# Designing a minibinder against an HTH LytTR-type domain

The target is an HTH LytTR-type domain-containing protein from Hymenobacter.

Target sequence: MRLAEVWLFEISGSYTQIYFDQHRPLIPRTLQHLEQRLDGRVFFRANRQQIINLNWVESIEPWFSNTLKIRLRGGPEVEVSRQQSGRFRELLSL

Starting binder: QDYIEKIAKAKSGKELRELLEEAKKELSKENLFFALLKYAAEQESKGEEERKLGRFIAYAAFLVAFDDEEEDFESLEEEYDAFRQ

Computed backbone of the complex, before any changes:
């Protein structure tokens, strides 16, 4: 099953917040737990606090210290950490 | 549809899992997933018990979507039992 309408997972205290439409439900599981189960061709761990849906990426630009700044459809911005930028570019064939 | 209400009223983790399996027979996994997530999101503006219930329901939605491992379902059942006591 593809989770096409979920566009962001983000740490919120001891929970993970799920972003889907205007809804923001919480689940009692870590990003690490989710990352191990989510389809890595669709969902990407951008940094320690966020997993993004690659199909929602609207724009990508270089940012400070060899990071990338991405914008998701609807306006949210996410920074791809230095550690993750190489994998991100490779996954998107950039 | 009444499946979401039945699932949300489950009195035990075993009942919760049984109702999820029943719902999967009648609804597509995608429809069930989003219905459960929408229900969970609606609970976040309510009291503490409703919010906690919603978070279990949201995790259940992901277990449905993942066709997940027995270990993850057992964990959900144990945690839900503790919540309902």
């Amino acid at each position: 099953m593809r989770l096409a309408e979920v566009w962001l997972f983000e740490i919120s205290g001891s929970y993970t917040q799920i972003y889907f439409d205007q809804h923001r439900p919480l689940i009692p599981r870590t990003l690490q737990h989710l990352e191990q189960r989510l389809d890595g061709r669709v969902f990407f761990r951008a940094n320690r606090q966020q997993i993004i849906n690659l199909n929602w990426v609207e724009s990508i630009e270089p940012w400070f210290s060899n990071t990338l700044k991405i914008r998701l459809r609807g306006g949210p911005e996410v920074e791809v950490s230095r550690q993750q930028s190489g994998r991100f570019r490779e996954l998107l064939s950039l | 549809q009444d499946y979401i209400e039945k699932i949300a009223k489950a009195k035990s983790g075993k009942e919760l899992r049984e109702l999820l399996e029943e719902a999967k027979k009648e609804l597509s996994k995608e429809n069930l997933f989003f219905a459960l997530l929408k229900y969970a999101a609606e609970q976040e503006s309510k009291g503490e018990e409703e919010r906690k219930l919603g978070r279990f329901i949201a995790y259940a939605a992901f277990l449905v979507a993942f066709d997940d491992e027995e270990e993850d379902f057992e964990s959900l059942e144990e945690e839900y039992d503790a919540f309902r006591q």

All structures and changes in binding described here are computed predictions, and none has been checked by measurement.

## Variant 1: E44P

E44P lowers predicted affinity relative to the starting design, which remains the incumbent. In the binder's third helix, E44 rests against target L26, whereas proline makes no lasting contact. Proline also lacks the backbone NH that a helix uses for hydrogen bonding, so local distortion may contribute.

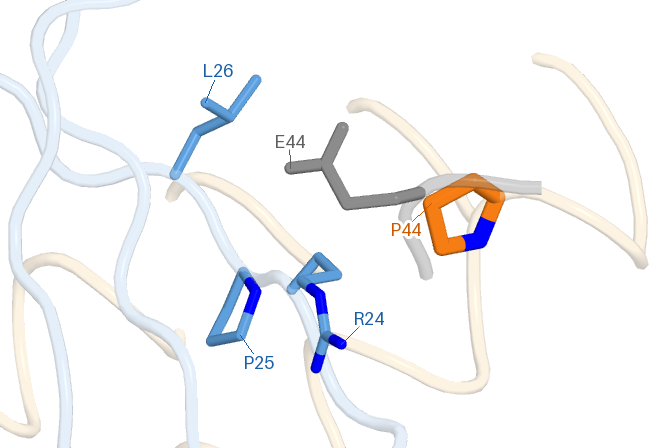
E44P near target R24, P25 and L26, with the old side chain in gray, the new one in orange and target residues in blue. Throughout, dashed lines are the polar contacts of just the one model drawn; some don't hold up in repeat predictions, and the text doesn't count them.

## Variant 2: F62M + S75E

F62M + S75E is predicted to be advantageous and becomes the incumbent. In helix 4, F62 lies against target L3, F9, I18 and I27; the flexible methionine retains F9 and I18, while binder A65 picks up L3. In helix 5, S75 only grazes target R29, but the longer, negatively charged glutamate forms a salt bridge with it. Either swap, or both, could account for the gain.

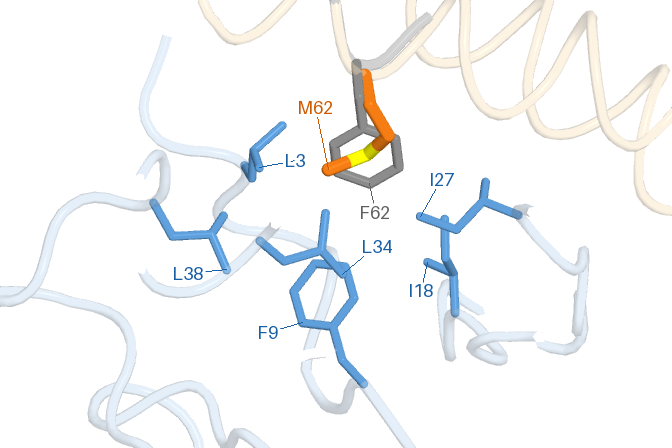
F62M among target L3, F9, I18 and I27.

## Variant 3: D72W

With D72W, predicted affinity is far lower. Binder D72, in helix 5, forms a salt bridge with R37 on a target helix. Tryptophan lies against target H33 and R37 but cannot pair with the charge. Binder D68 gains a bridge to R37, evidently without making up the loss.

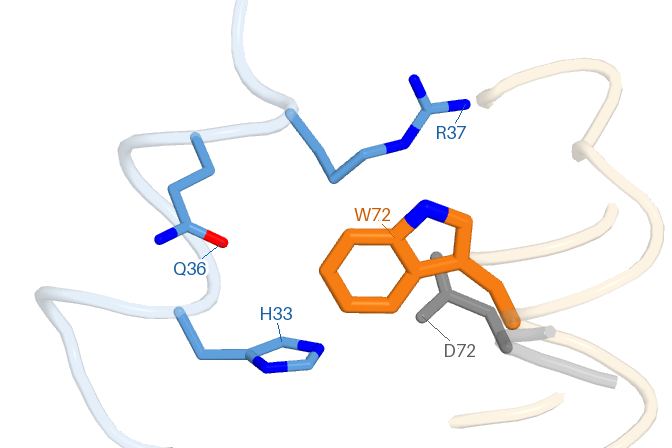
D72W beside target H33, Q36 and R37.

## Variant 4: F34W

F34W scores below the incumbent. Both the old and the new ring at this helix 3 position touch target E5 and F20, so the contacts do not explain the drop. The larger indole may simply fit less comfortably.

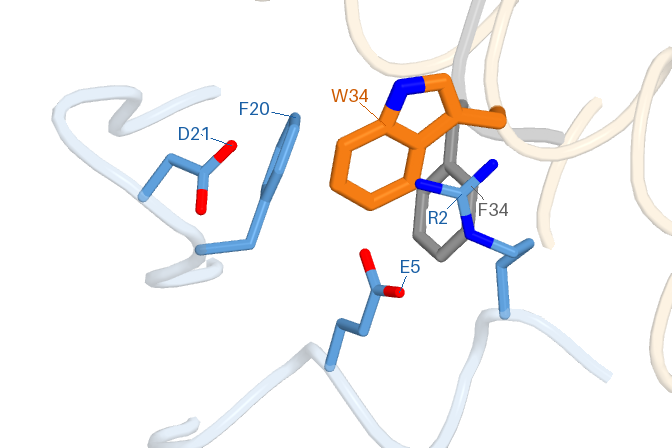
F34W near target R2, E5, F20 and D21.

## Variant 5: F66W + L76A

F66W + L76A is predicted to be tolerated, scoring about level with the incumbent, and is not kept. On a binder loop, F66 meets target L34, R37 and L38; tryptophan keeps L34 and R37. Binder position 76 only brushes target R29 as either leucine or alanine. Both swaps may be mild, or their effects may cancel.

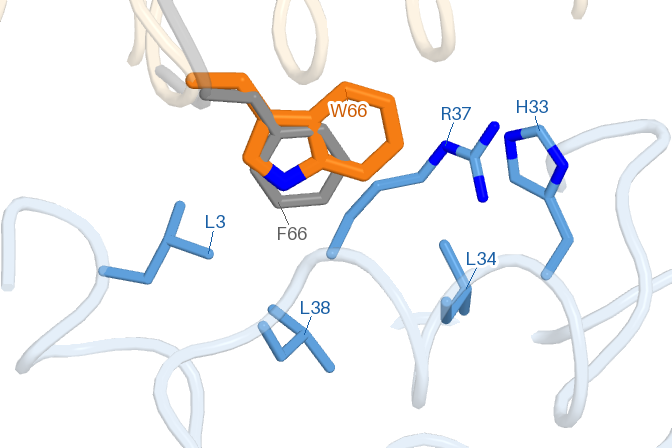
F66W against target L34, R37 and L38.

## Variant 6: A40F

A40F is predicted to be severely damaging. A40, in binder helix 3, makes only glancing contact with target P25, and with phenylalanine no reliable complex emerges. A lightly touching alanine need not mark a cavity: there may be no room for a ring against this target loop.

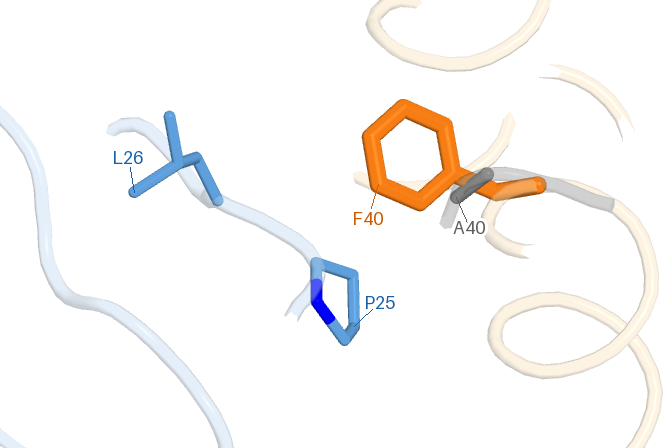
A40F near target P25 and L26.

## Variant 7: L37K

L37K scores far below the incumbent. Binder L37, in helix 3, sits on the nonpolar side chains of target I18 and F20. The lysine variant cannot be placed on the target with confidence, plausibly because burying a charge on this patch is costly.

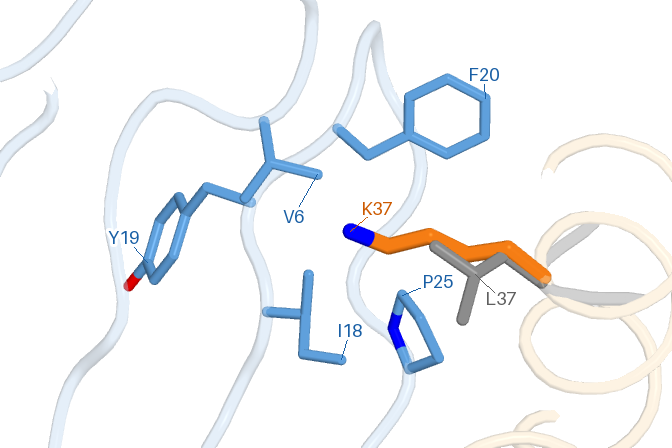
L37K, overlaid on the incumbent's pose, near target V6, I18, F20 and P25.

## Variant 8: L27V + R55S

Predicted affinity falls sharply with L27V + R55S. Binder loop position 27 has no persistent target contact before or after. R55, in helix 4, hydrogen-bonds to target Y15 and lies along Y15 and L26, which the short serine scarcely reaches. Binder L37 also loses target I18. R55S is the likelier cause, although the pair does not isolate it.

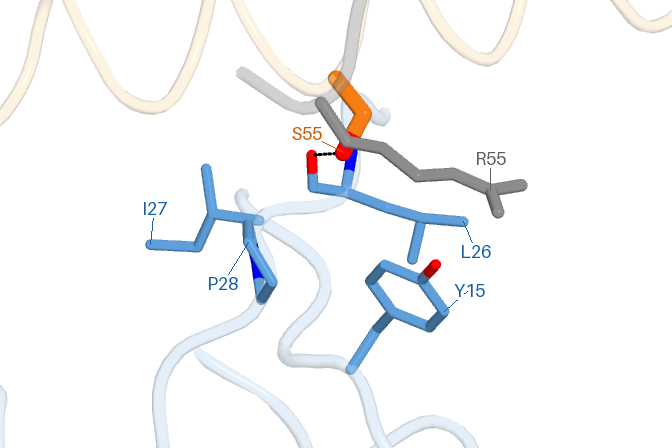
R55S near target Y15, L26, I27 and P28.

## Variant 9: A40L

A40L gives much lower predicted affinity. Like phenylalanine, leucine in place of the binder's alanine near target P25 leaves the binding arrangement uncertain. Since aromatic and aliphatic replacements fare alike, size is the probable obstacle.

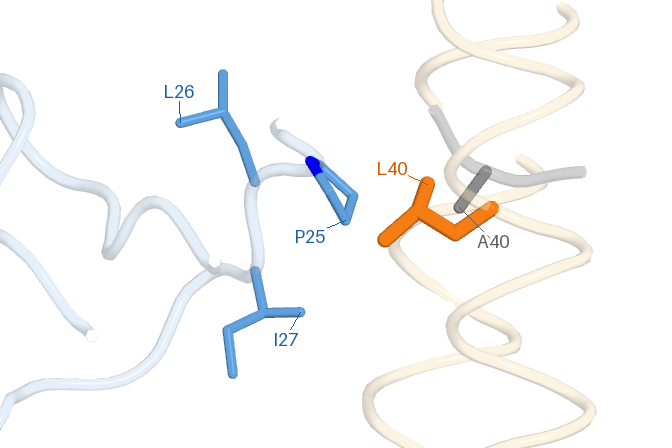
A40L near target P25, L26 and I27.

## Variant 10: D72N

D72N scores below the incumbent. Asparagine has nearly the shape of aspartate but no charge, and the salt bridge to target R37 fades to a marginal contact. Binder D68 again steps in without restoring predicted affinity. Together with D72W, this points to a need for negative charge at 72, with bulk perhaps an added penalty.

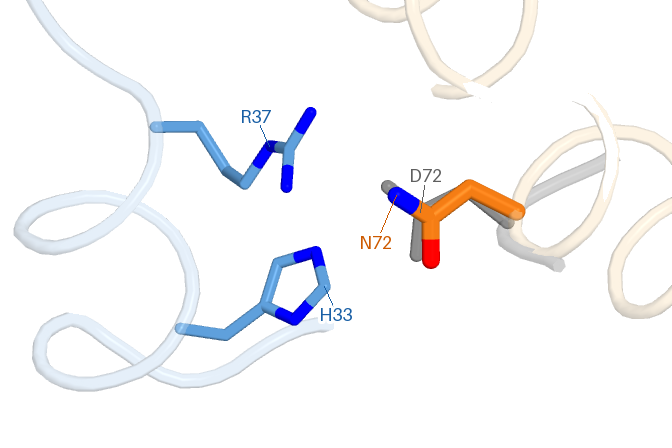
D72N beside target H33 and R37.

## Variant 11: R55L

For R55L, the prediction is a large loss of affinity. Leucine still touches target Y15 and L26 but cannot hydrogen-bond to Y15. Other contacts loosen too: binder A41 leaves target P25, binder E44 leaves L26, and binder Y59 loses its hydrogen bond to H33. The arginine may help seat the surrounding interface.

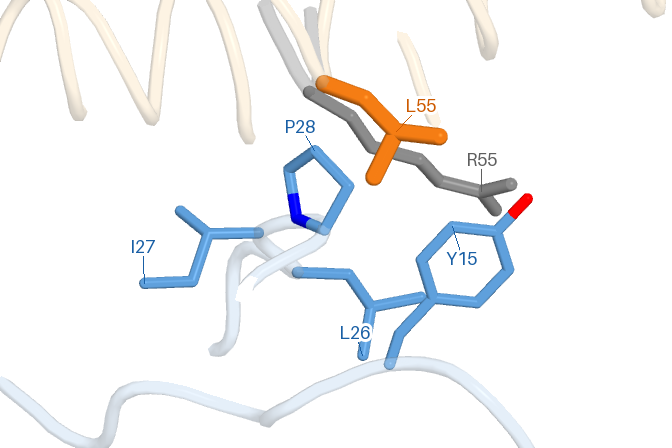
R55L against target Y15, L26, I27 and P28.

## Variant 12: F34W + E75K

F34W + E75K is predicted to be strongly damaging. Binder W34 touches target V6 as well as E5 and F20, while K75 gives up the salt bridge and puts a positive charge near target R29. F34W alone costs less, so the charge reversal probably supplies the extra penalty.

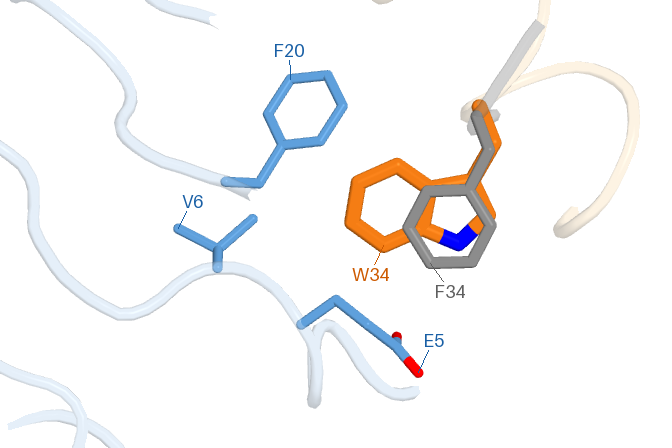
F34W beside target E5, V6 and F20.

## Variant 13: F34Y

Predicted affinity is higher with F34Y, which joins M62 and E75 in the new incumbent. Tyrosine touches target E5 and F20 just as phenylalanine does, so the contacts leave the gain unexplained. Its hydroxyl may suit a partly polar edge without the width of tryptophan.

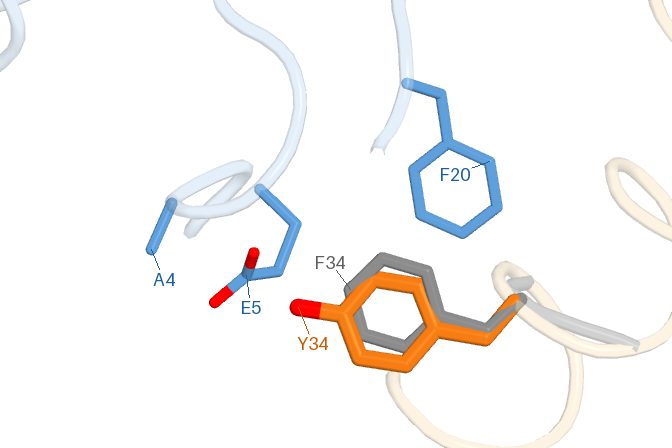
F34Y near target A4, E5 and F20.

## Variant 14: A41N + E44F

A41N + E44F scores far below the incumbent. From binder helix 3, A41 nestles against target H23 and P25, and E44 against L26. With both swaps, no dependable model of the complex results. Crowding of this target loop is plausible, but neither swap can be singled out.

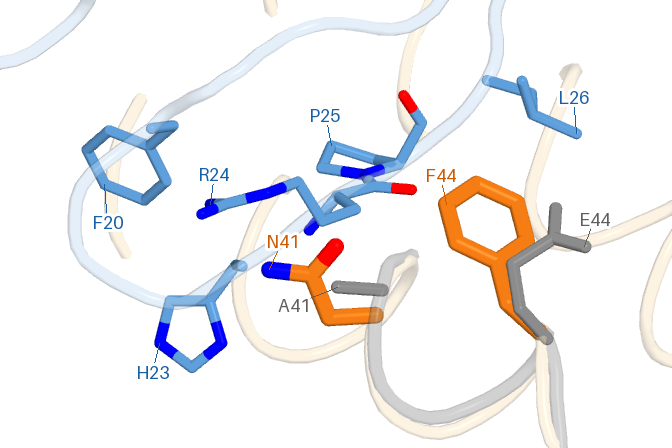
A41N + E44F, overlaid on the incumbent's pose, along target H23, R24, P25 and L26.

## Variant 15: R55M

R55M greatly reduces predicted affinity. Methionine is long and flexible enough to keep contact with target Y15 and L26, yet the hydrogen bond to Y15 disappears. Binder contacts around the target's N-terminus also shift. Serine, leucine and methionine all lack arginine's charged tip, which suggests that nonpolar contact alone is insufficient here.

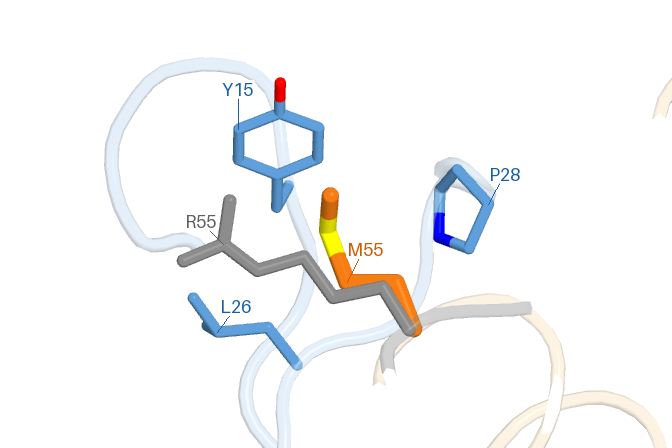
R55M against target Y15, L26 and P28.

## Variant 16: E30D

E30D scores above the incumbent and is kept. In binder helix 3, E30 by now hardly reaches target M1, whereas the shorter aspartate settles against M1 and R2, though without a salt bridge. Binder F33 moves from target M1 to R2, and binder M62 and F66 gain target L3, while binder Y34 loses target E5. A closer fit around the target's N-terminus may explain the improvement.

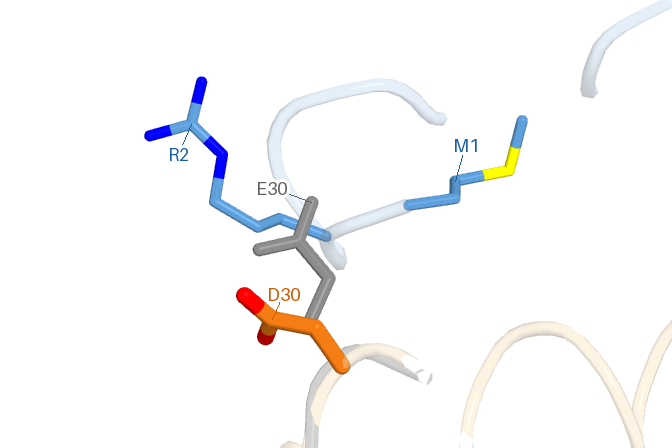
E30D beside target M1 and R2.

## The resulting design

The best design carries E30D + F34Y + F62M + S75E. Its predicted affinity is far higher than that of the starting binder, and its interface is modelled with confidence.

Final binder: QDYIEKIAKAKSGKELRELLEEAKKELSKDNLFYALLKYAAEQESKGEEERKLGRFIAYAAMLVAFDDEEEDFEELEEEYDAFRQ

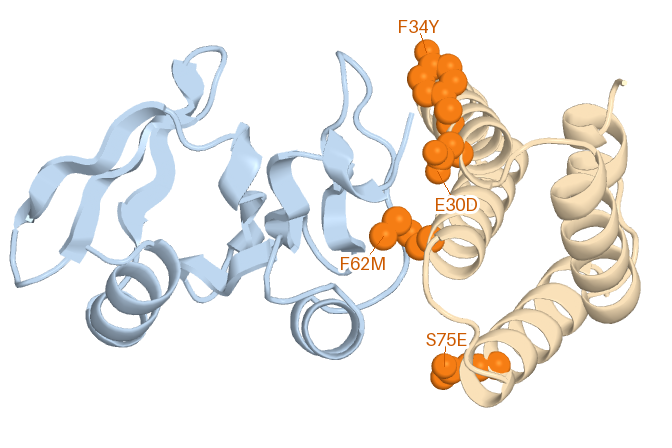
The final complex, with the target in pale blue, the binder in pale orange and side chains that differ from the start as orange spheres.

## What the target wants from a binder

The predictions favor a nonpolar center flanked by specific polar partners. Binder F33, L37, M62, A65 and F66 cover the patch formed by target L3, V6, F9, I18, F20, L34 and L38. Position 37 should stay hydrophobic, while methionine at 62 and tryptophan at 66 are accommodated, each tested only alongside another swap.

The target's arginines call for acids: binder D72 for R37, and binder E75 and E79 for R29. Binder R55 is favored for its hydrogen bond to target Y15, and binder Y59, though never varied, hydrogen-bonds to target R29 and H33. Near the target's N-terminus, aspartate is preferred to glutamate at binder position 30, and tyrosine to phenylalanine or tryptophan at 34.

Along the target loop from H23 to L26, the models favor keeping binder A40, A41 and E44. They argue against bulk at 40, proline at 44, lysine at 37 or 75, and removal of the charge at 55 or 72.